# Fitting a Three-Helix Minibinder to a Tyrosine-Rich Face

The target is a YbhB/YbcL family Raf kinase inhibitor-like protein from bacteria. The site considered here poses a mixed chemical problem. Its centre is a helix displaying aromatic rings, which reward close, greasy packing. Around that centre lie loops with polar side chains, exposed backbone and glycines, which offer hydrogen bonds but little to grip. A binder must therefore bury hydrophobic surface in the middle while keeping suitable polar groups at the edges.

Nothing here was tested at the bench: the structures are modelled, and each effect was judged from how favourably a structure predictor rated the interface.

Target: MFTKKALACLLVAGGLSLSAQAMTLSSPSVDNGKSLQNVQIFNGWGCTGQNKSPALTWSDVPAGTKSFAVTMYDPDAPTGSGWWHWMMIDIPASVHSLAQNVGEKESRDLPKGAIQLRNDFGYNGFGGACPPPGAKPHNYQITVYALNVAKLDIPAHASPAYAGYFILQHKIGEARLTAPTNMR

Starting binder, 65 residues: VSESDDERFDRFFEKFENSADPQETVREFFEEFDADGNGEVDPEIEEEFFRRFDEQMARQRRRAQ

In the starting model, three binder helices met the target. F16 on helix 1 packed against target Y165 and F166. On helix 2, P22 lay against F166, V26 against Y162, and Q23 and R27 both engaged D153, the first by a hydrogen bond to its backbone and the second by a salt bridge. Helix 3 supplied F49, F50, F53, D54 and M57, which covered the stretch from H157 to Y165. Each round below changed the running best, which at first was this design.

## Helices 2 and 3 across the Y162 face

Round 1 combined V26→I with E46→M. V26, on helix 2, packed on target Y162, while E46, on helix 3, made only slight contact with H157. The pair is predicted to be deleterious, so the running best stayed unchanged. The model did not settle on a placement for the variant, leaving no new contacts to read. One plausible reason is that M46 gave up a negative charge beside a histidine; the extra bulk of I26 may also have mattered.

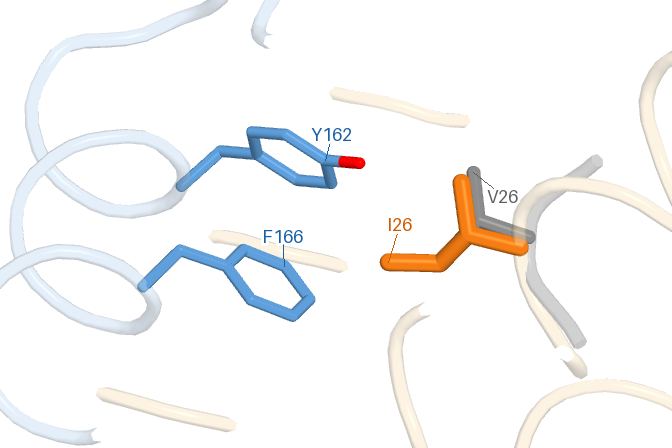
Binder V26→I, old side chain gray and new one orange, laid onto the earlier pose beside target Y162 and F166 in blue. The close-ups each come from a single predicted structure, whose polar contacts are dashed; the text goes by what most predictions agree on, which may be fewer bonds.

Round 2 moved to the end of helix 1 and the loop after it, with N18→A and S19→K. Neither original residue held a lasting contact with the target. The computed verdict was again deleterious, and neither replacement was kept. With no reliable pose for the variant and no contacts to lose, the interface does not explain this result.

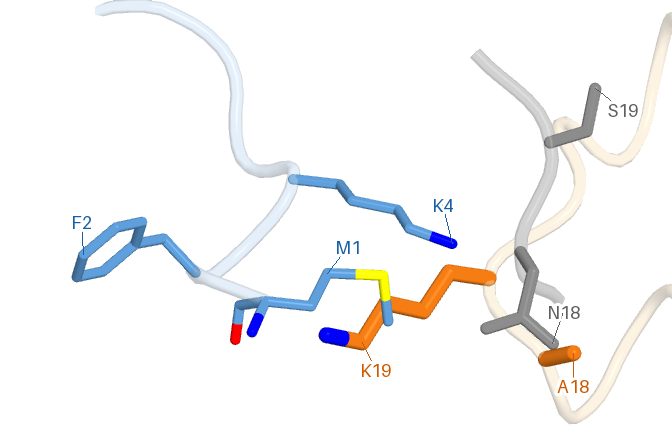
Binder N18→A and S19→K, laid onto the earlier pose, with target M1, F2 and K4.

In round 3, two neighbours in the middle of helix 3 changed together: F50→T and D54→L. F50 packed on target H157, A158, S159 and Y162; D54 hydrogen-bonded to S159 and lay against A161. This double replacement is predicted to be deleterious and was set aside. Its pose was uncertain, but threonine lacks the aromatic ring of F50, and leucine cannot make the hydrogen bond of D54. Either loss could be responsible.

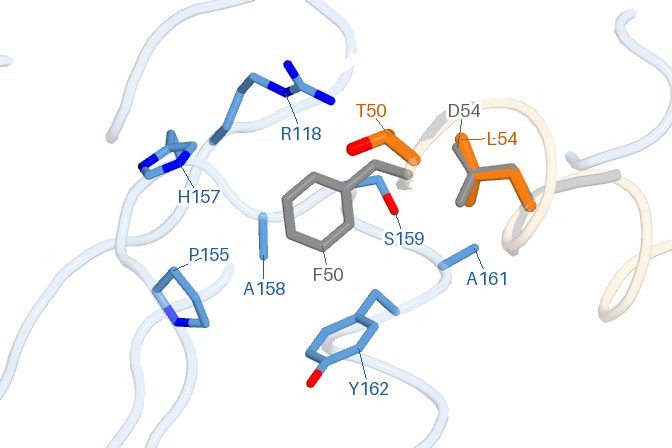
Binder F50→T and D54→L, laid onto the earlier pose, among target residues including H157, S159, A161 and Y162.

Round 4 paired P22→W, at the start of helix 2, with E47→D on helix 3. P22 packed on target F166, whereas E47 had no stable target contact. A deleterious effect is predicted, and the running best stood. No dependable arrangement emerged for W22. Perhaps the compact, rigid ring of proline suits this spot better than a large indole, though the partner replacement prevents a firm assignment.

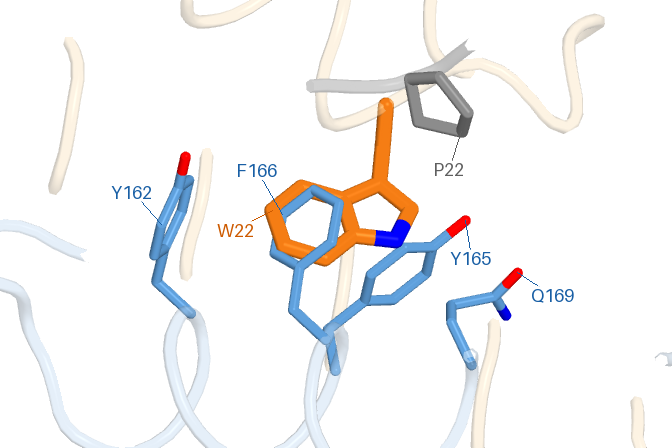
Binder P22→W, laid onto the earlier pose, near target Y162, Y165, F166 and Q169.

## The D153 edge and the H157–S159 loop

Round 5 brought Q23→M on helix 2 and E46→Y on helix 3. Q23 hydrogen-bonded to the backbone of target D153 and packed on F166; E46 touched H157 only lightly. Together they are predicted to be deleterious, and neither was carried forward. The variant's contacts could not be assigned with confidence. Methionine keeps some bulk but loses the amide, which may have cost the link to D153.

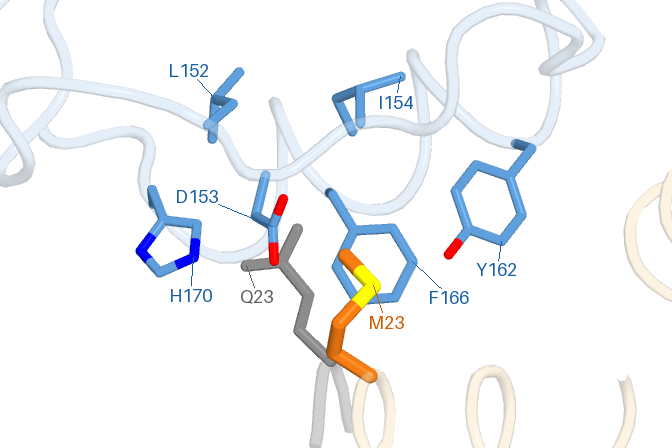
Binder Q23→M near target D153, F166 and neighbouring residues.

Round 6 joined S19→N, in the loop after helix 1, to F50→W on helix 3. S19 had no lasting partner on the target, while F50 still covered H157, A158, S159 and Y162. Here too the prediction is deleterious, and the design reverted to the running best. The interface model was unsettled. Tryptophan is aromatic but larger than phenylalanine, so crowding at position 50 is a reasonable suspicion.

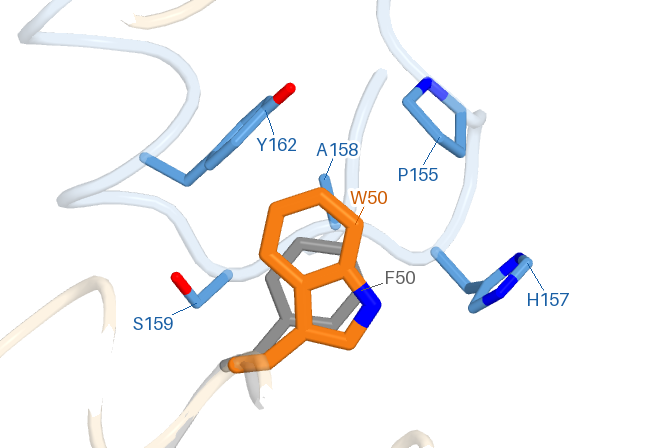
Binder F50→W, laid onto the earlier pose, facing target P155, H157, A158, S159 and Y162.

Round 7 repeated F50→W with a different companion, E47→Q. The contacts at stake were those of F50 with H157, A158, S159 and Y162, since E47 had none that lasted. The outcome is once more predicted to be deleterious, and both replacements were dropped. The pose remained unclear. Seeing F50→W in two unfavourable pairs strengthens the suspicion about its size, but neither round isolated it.

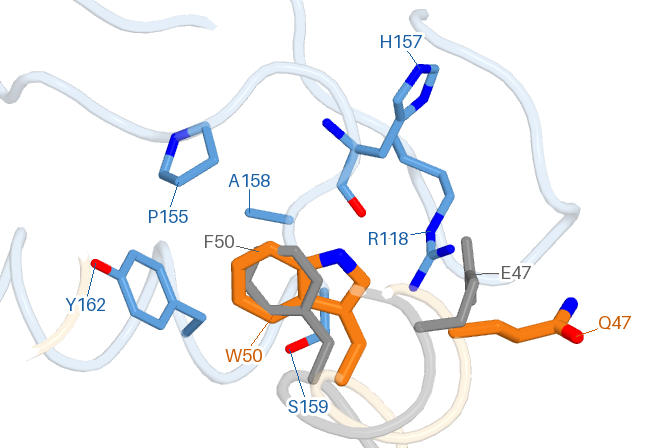
Binder F50→W and E47→Q near target residues including H157, S159 and Y162.

## Helices 1 and 3 around Y165

Round 8 made three replacements: F16→L on helix 1, and F50→Y and M57→I on helix 3. F16 packed on target Y165 and F166, F50 on H157 through S159 and Y162, and M57 on Y165. The set is predicted to be beneficial and became the running best. L16 kept Y165 but let go of F166; Y50 kept A158, S159 and Y162 but not H157; I57 grazed A161 and Y165. Elsewhere, V26 gained packing on F166, A58 on G80, and R61 a hydrogen bond to Y73. Y50 retained a single aromatic ring and added a polar hydroxyl, which may suit this mixed surface, yet the credit belongs to the trio.

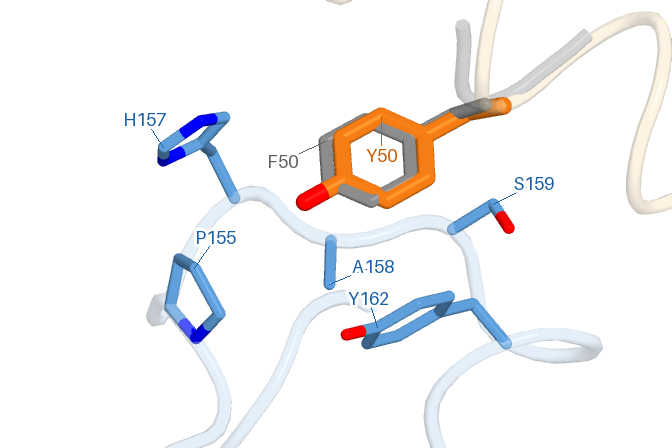
Binder F50→Y beside target P155, H157, A158, S159 and Y162.

Round 9 tested P22→V on helix 2 with E46→W on helix 3. P22 packed on target F166, and E46 in the running best hydrogen-bonded to H157. The combination is predicted to be strongly deleterious, and the running best was retained. No trustworthy pose was obtained. Tryptophan removes the negative charge of E46, a likely handicap next to H157, although losing the proline ring may have contributed.

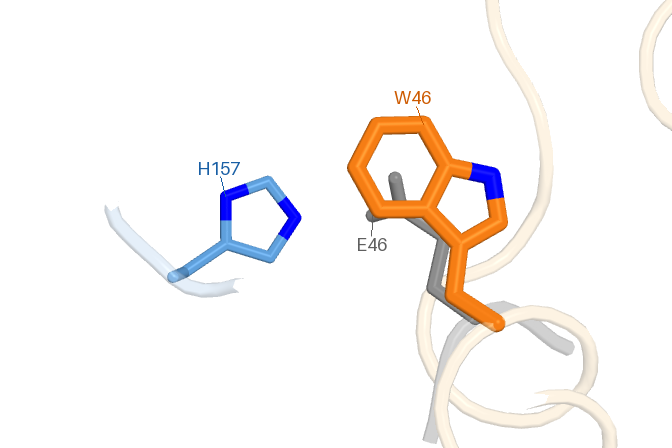
Binder E46→W, laid onto the earlier pose, with target H157.

Round 10 changed two helix 3 residues without steady target contacts, Q56→F and R62→A. This pair is predicted to be beneficial, and both replacements were carried forward. F56 brushed target Y165, A62 still touched nothing on the target, and F53 gained packing on F166. The added aromatic surface near Y165 may have helped, but so light a contact explains little by itself.

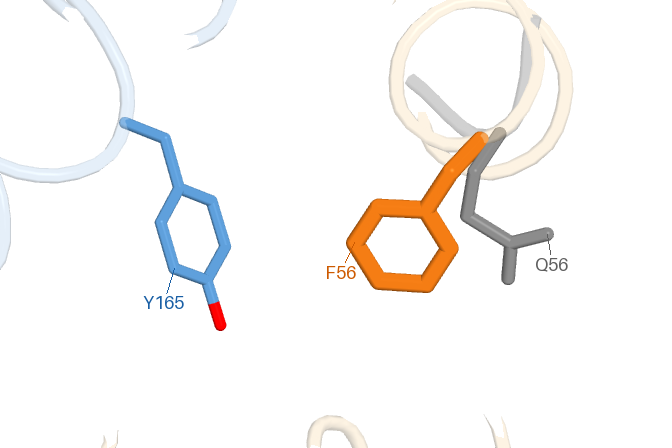
Binder Q56→F near target Y165.

## F166, A161 and the glycine loop

Round 11 set Q23→L on helix 2 alongside I57→L on helix 3. In the running best, Q23 packed on target F166, and I57 on A161 and Y165. The predicted effect is strongly deleterious, so neither leucine was kept. Their contacts could not be read from the uncertain model. Leucine at 23 lacks the polar amide, which may have hurt; leucine at 57 is the same size as isoleucine but differently branched, so its share is unclear.

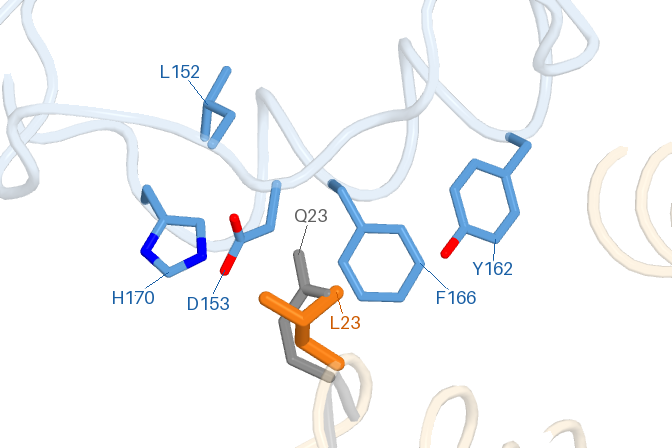
Binder Q23→L, laid onto the earlier pose, near target D153, Y162 and F166.

Round 12 contained D5→I on helix 1, Q23→A on helix 2 and A58→V on helix 3. D5 had no firm target contact, Q23 packed on F166, and A58 packed on G80. As a group they are predicted to be deleterious, and the running best was unaltered. This time the contacts were readable: A23 only grazed F166, V58 shifted to S81, and F53 lost its packing on F166. R61 exchanged a hydrogen bond to the backbone of G80 for one to the backbone of S81. The short alanine, with neither amide nor reach, is one plausible cause.

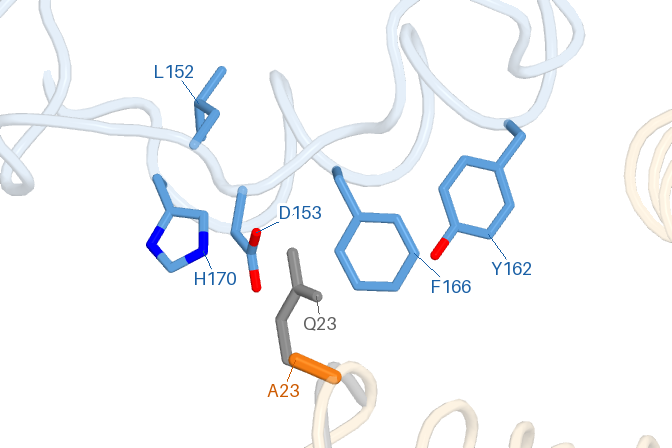
Binder Q23→A near target D153, Y162 and F166.

Round 13 put Q23→M on helix 2 together with D54→L on helix 3. Q23 packed on target F166, and D54 hydrogen-bonded to S159. The prediction is strongly deleterious, and the design went back to the running best. No firm pose supported either new side chain. Both replacements exchange a polar group for a hydrophobic one, so lost polar contacts are a natural suspect, without showing which loss weighed more.

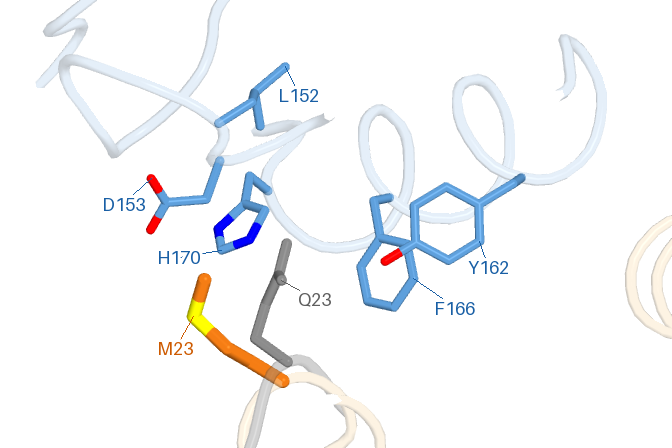
Binder Q23→M, laid onto the earlier pose, near target D153, Y162 and F166.

Round 14 returned to A58→V, now accompanied by S4→E on helix 1. A58 packed on target G80, and S4 had no steady contact. The two are predicted to be beneficial and entered the running best. V58 still packed on G80, while E4 remained clear of the target. Valine offers slightly more hydrophobic surface beside the glycine, a modest possible reason. The result also suggests that A58→V need not have been the burden in round 12.

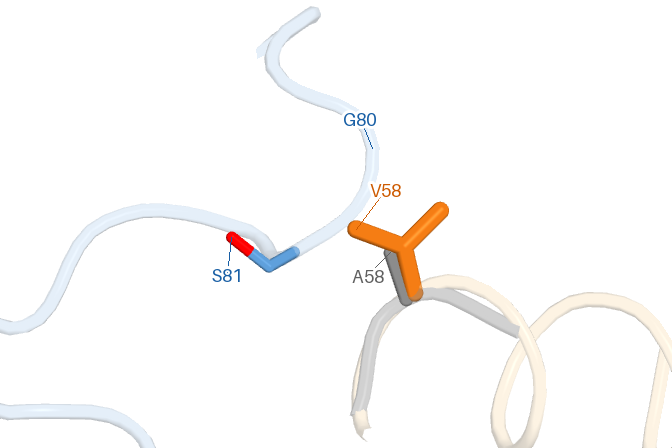
Binder A58→V beside target G80 and S81.

## The far side of helix 2 and the H157 edge

Round 15 replaced two helix 2 residues, T25→L and E32→Q, neither of which had a lasting target contact. Together they are predicted to be beneficial, and both were kept. L25 and Q32 still did not reach the target. P22 gained packing on Y165, but E46 lost packing on H157 and F56 its touch on Y165. These mixed changes do not explain the gain.

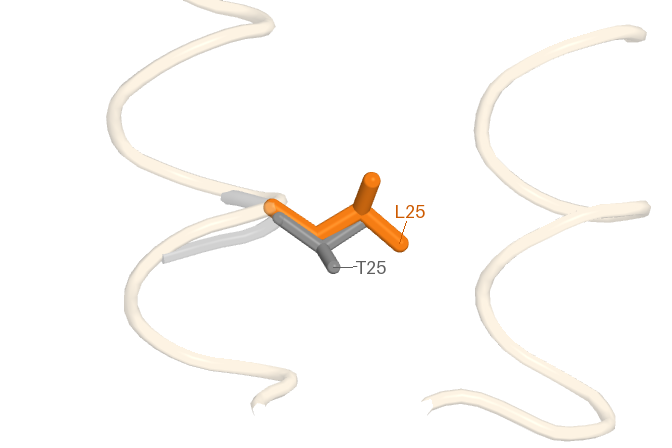
Binder T25→L, with no target residue close enough to be drawn.

Round 16 changed E46→S and Y50→I on helix 3. E46 hydrogen-bonded to target H157, and Y50 packed on A158, S159 and Y162. The pair is predicted to be strongly deleterious, leaving the running best in place. The new contacts could not be determined. Serine removes a charge and isoleucine an aromatic ring, and either loss, or both, may be to blame.

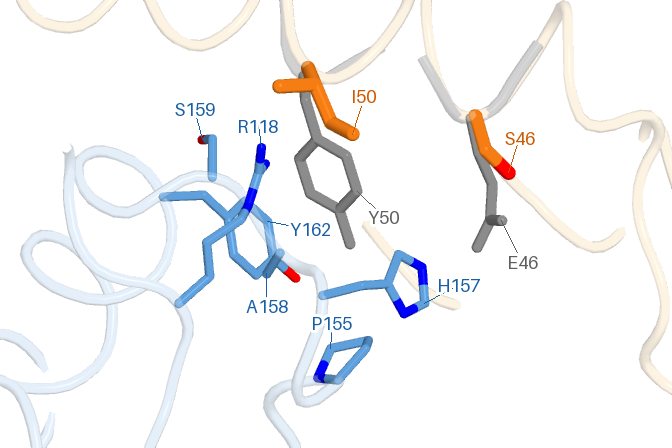
Binder E46→S and Y50→I, laid onto the earlier pose, near target residues including H157, S159 and Y162.

## The completed interface

The overall best is the design from round 15, predicted to be strongly beneficial relative to the start. It carries S4→E, F16→L, T25→L, E32→Q, F50→Y, Q56→F, M57→I, A58→V and R62→A.

Final binder: VSEEDDERFDRFFEKLENSADPQELVREFFEQFDADGNGEVDPEIEEEFYRRFDEFIVRQRARAQ

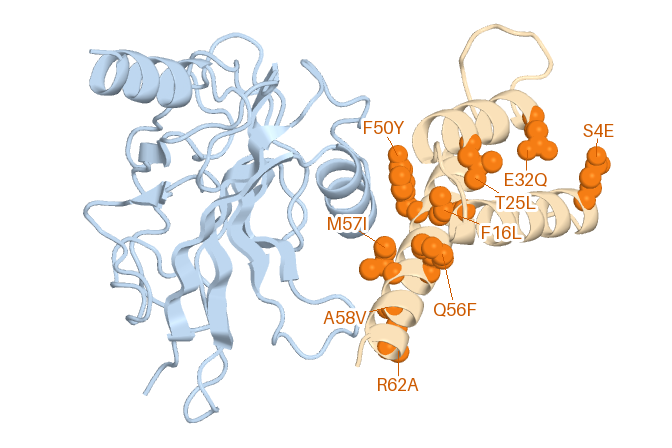
The whole final complex, target pale blue and binder pale orange, with side chains that differ from the start shown as orange spheres.

## What this target wants from a binder

The predictions favor a hydrophobic core against target Y162, Y165 and F166, supplied by binder L16, P22, V26, F49, F53 and I57. Position 50 appears to want a single aromatic ring, with tyrosine in the best design; threonine, tryptophan and isoleucine all appeared in unfavourable combinations.

Around that core, polar groups seem worth keeping. Q23 hydrogen-bonds to the backbone of D153 and packs on F166, and every group that replaced it with methionine, leucine or alanine fared worse. E46 faces H157, where an acidic side chain is favored over methionine, tyrosine, tryptophan or serine. D54 meets S159, and both pairs containing leucine there did poorly. At the glycine loop, small V58 packs on G80 while the long, polar R61 reaches Y73 and the backbone of P75, G80 and S81.

The advice is to avoid trading these edge polar groups for grease, and to be wary of altering P22 or enlarging V26. Because every round changed at least two residues, these remain leanings rather than proven single-residue effects.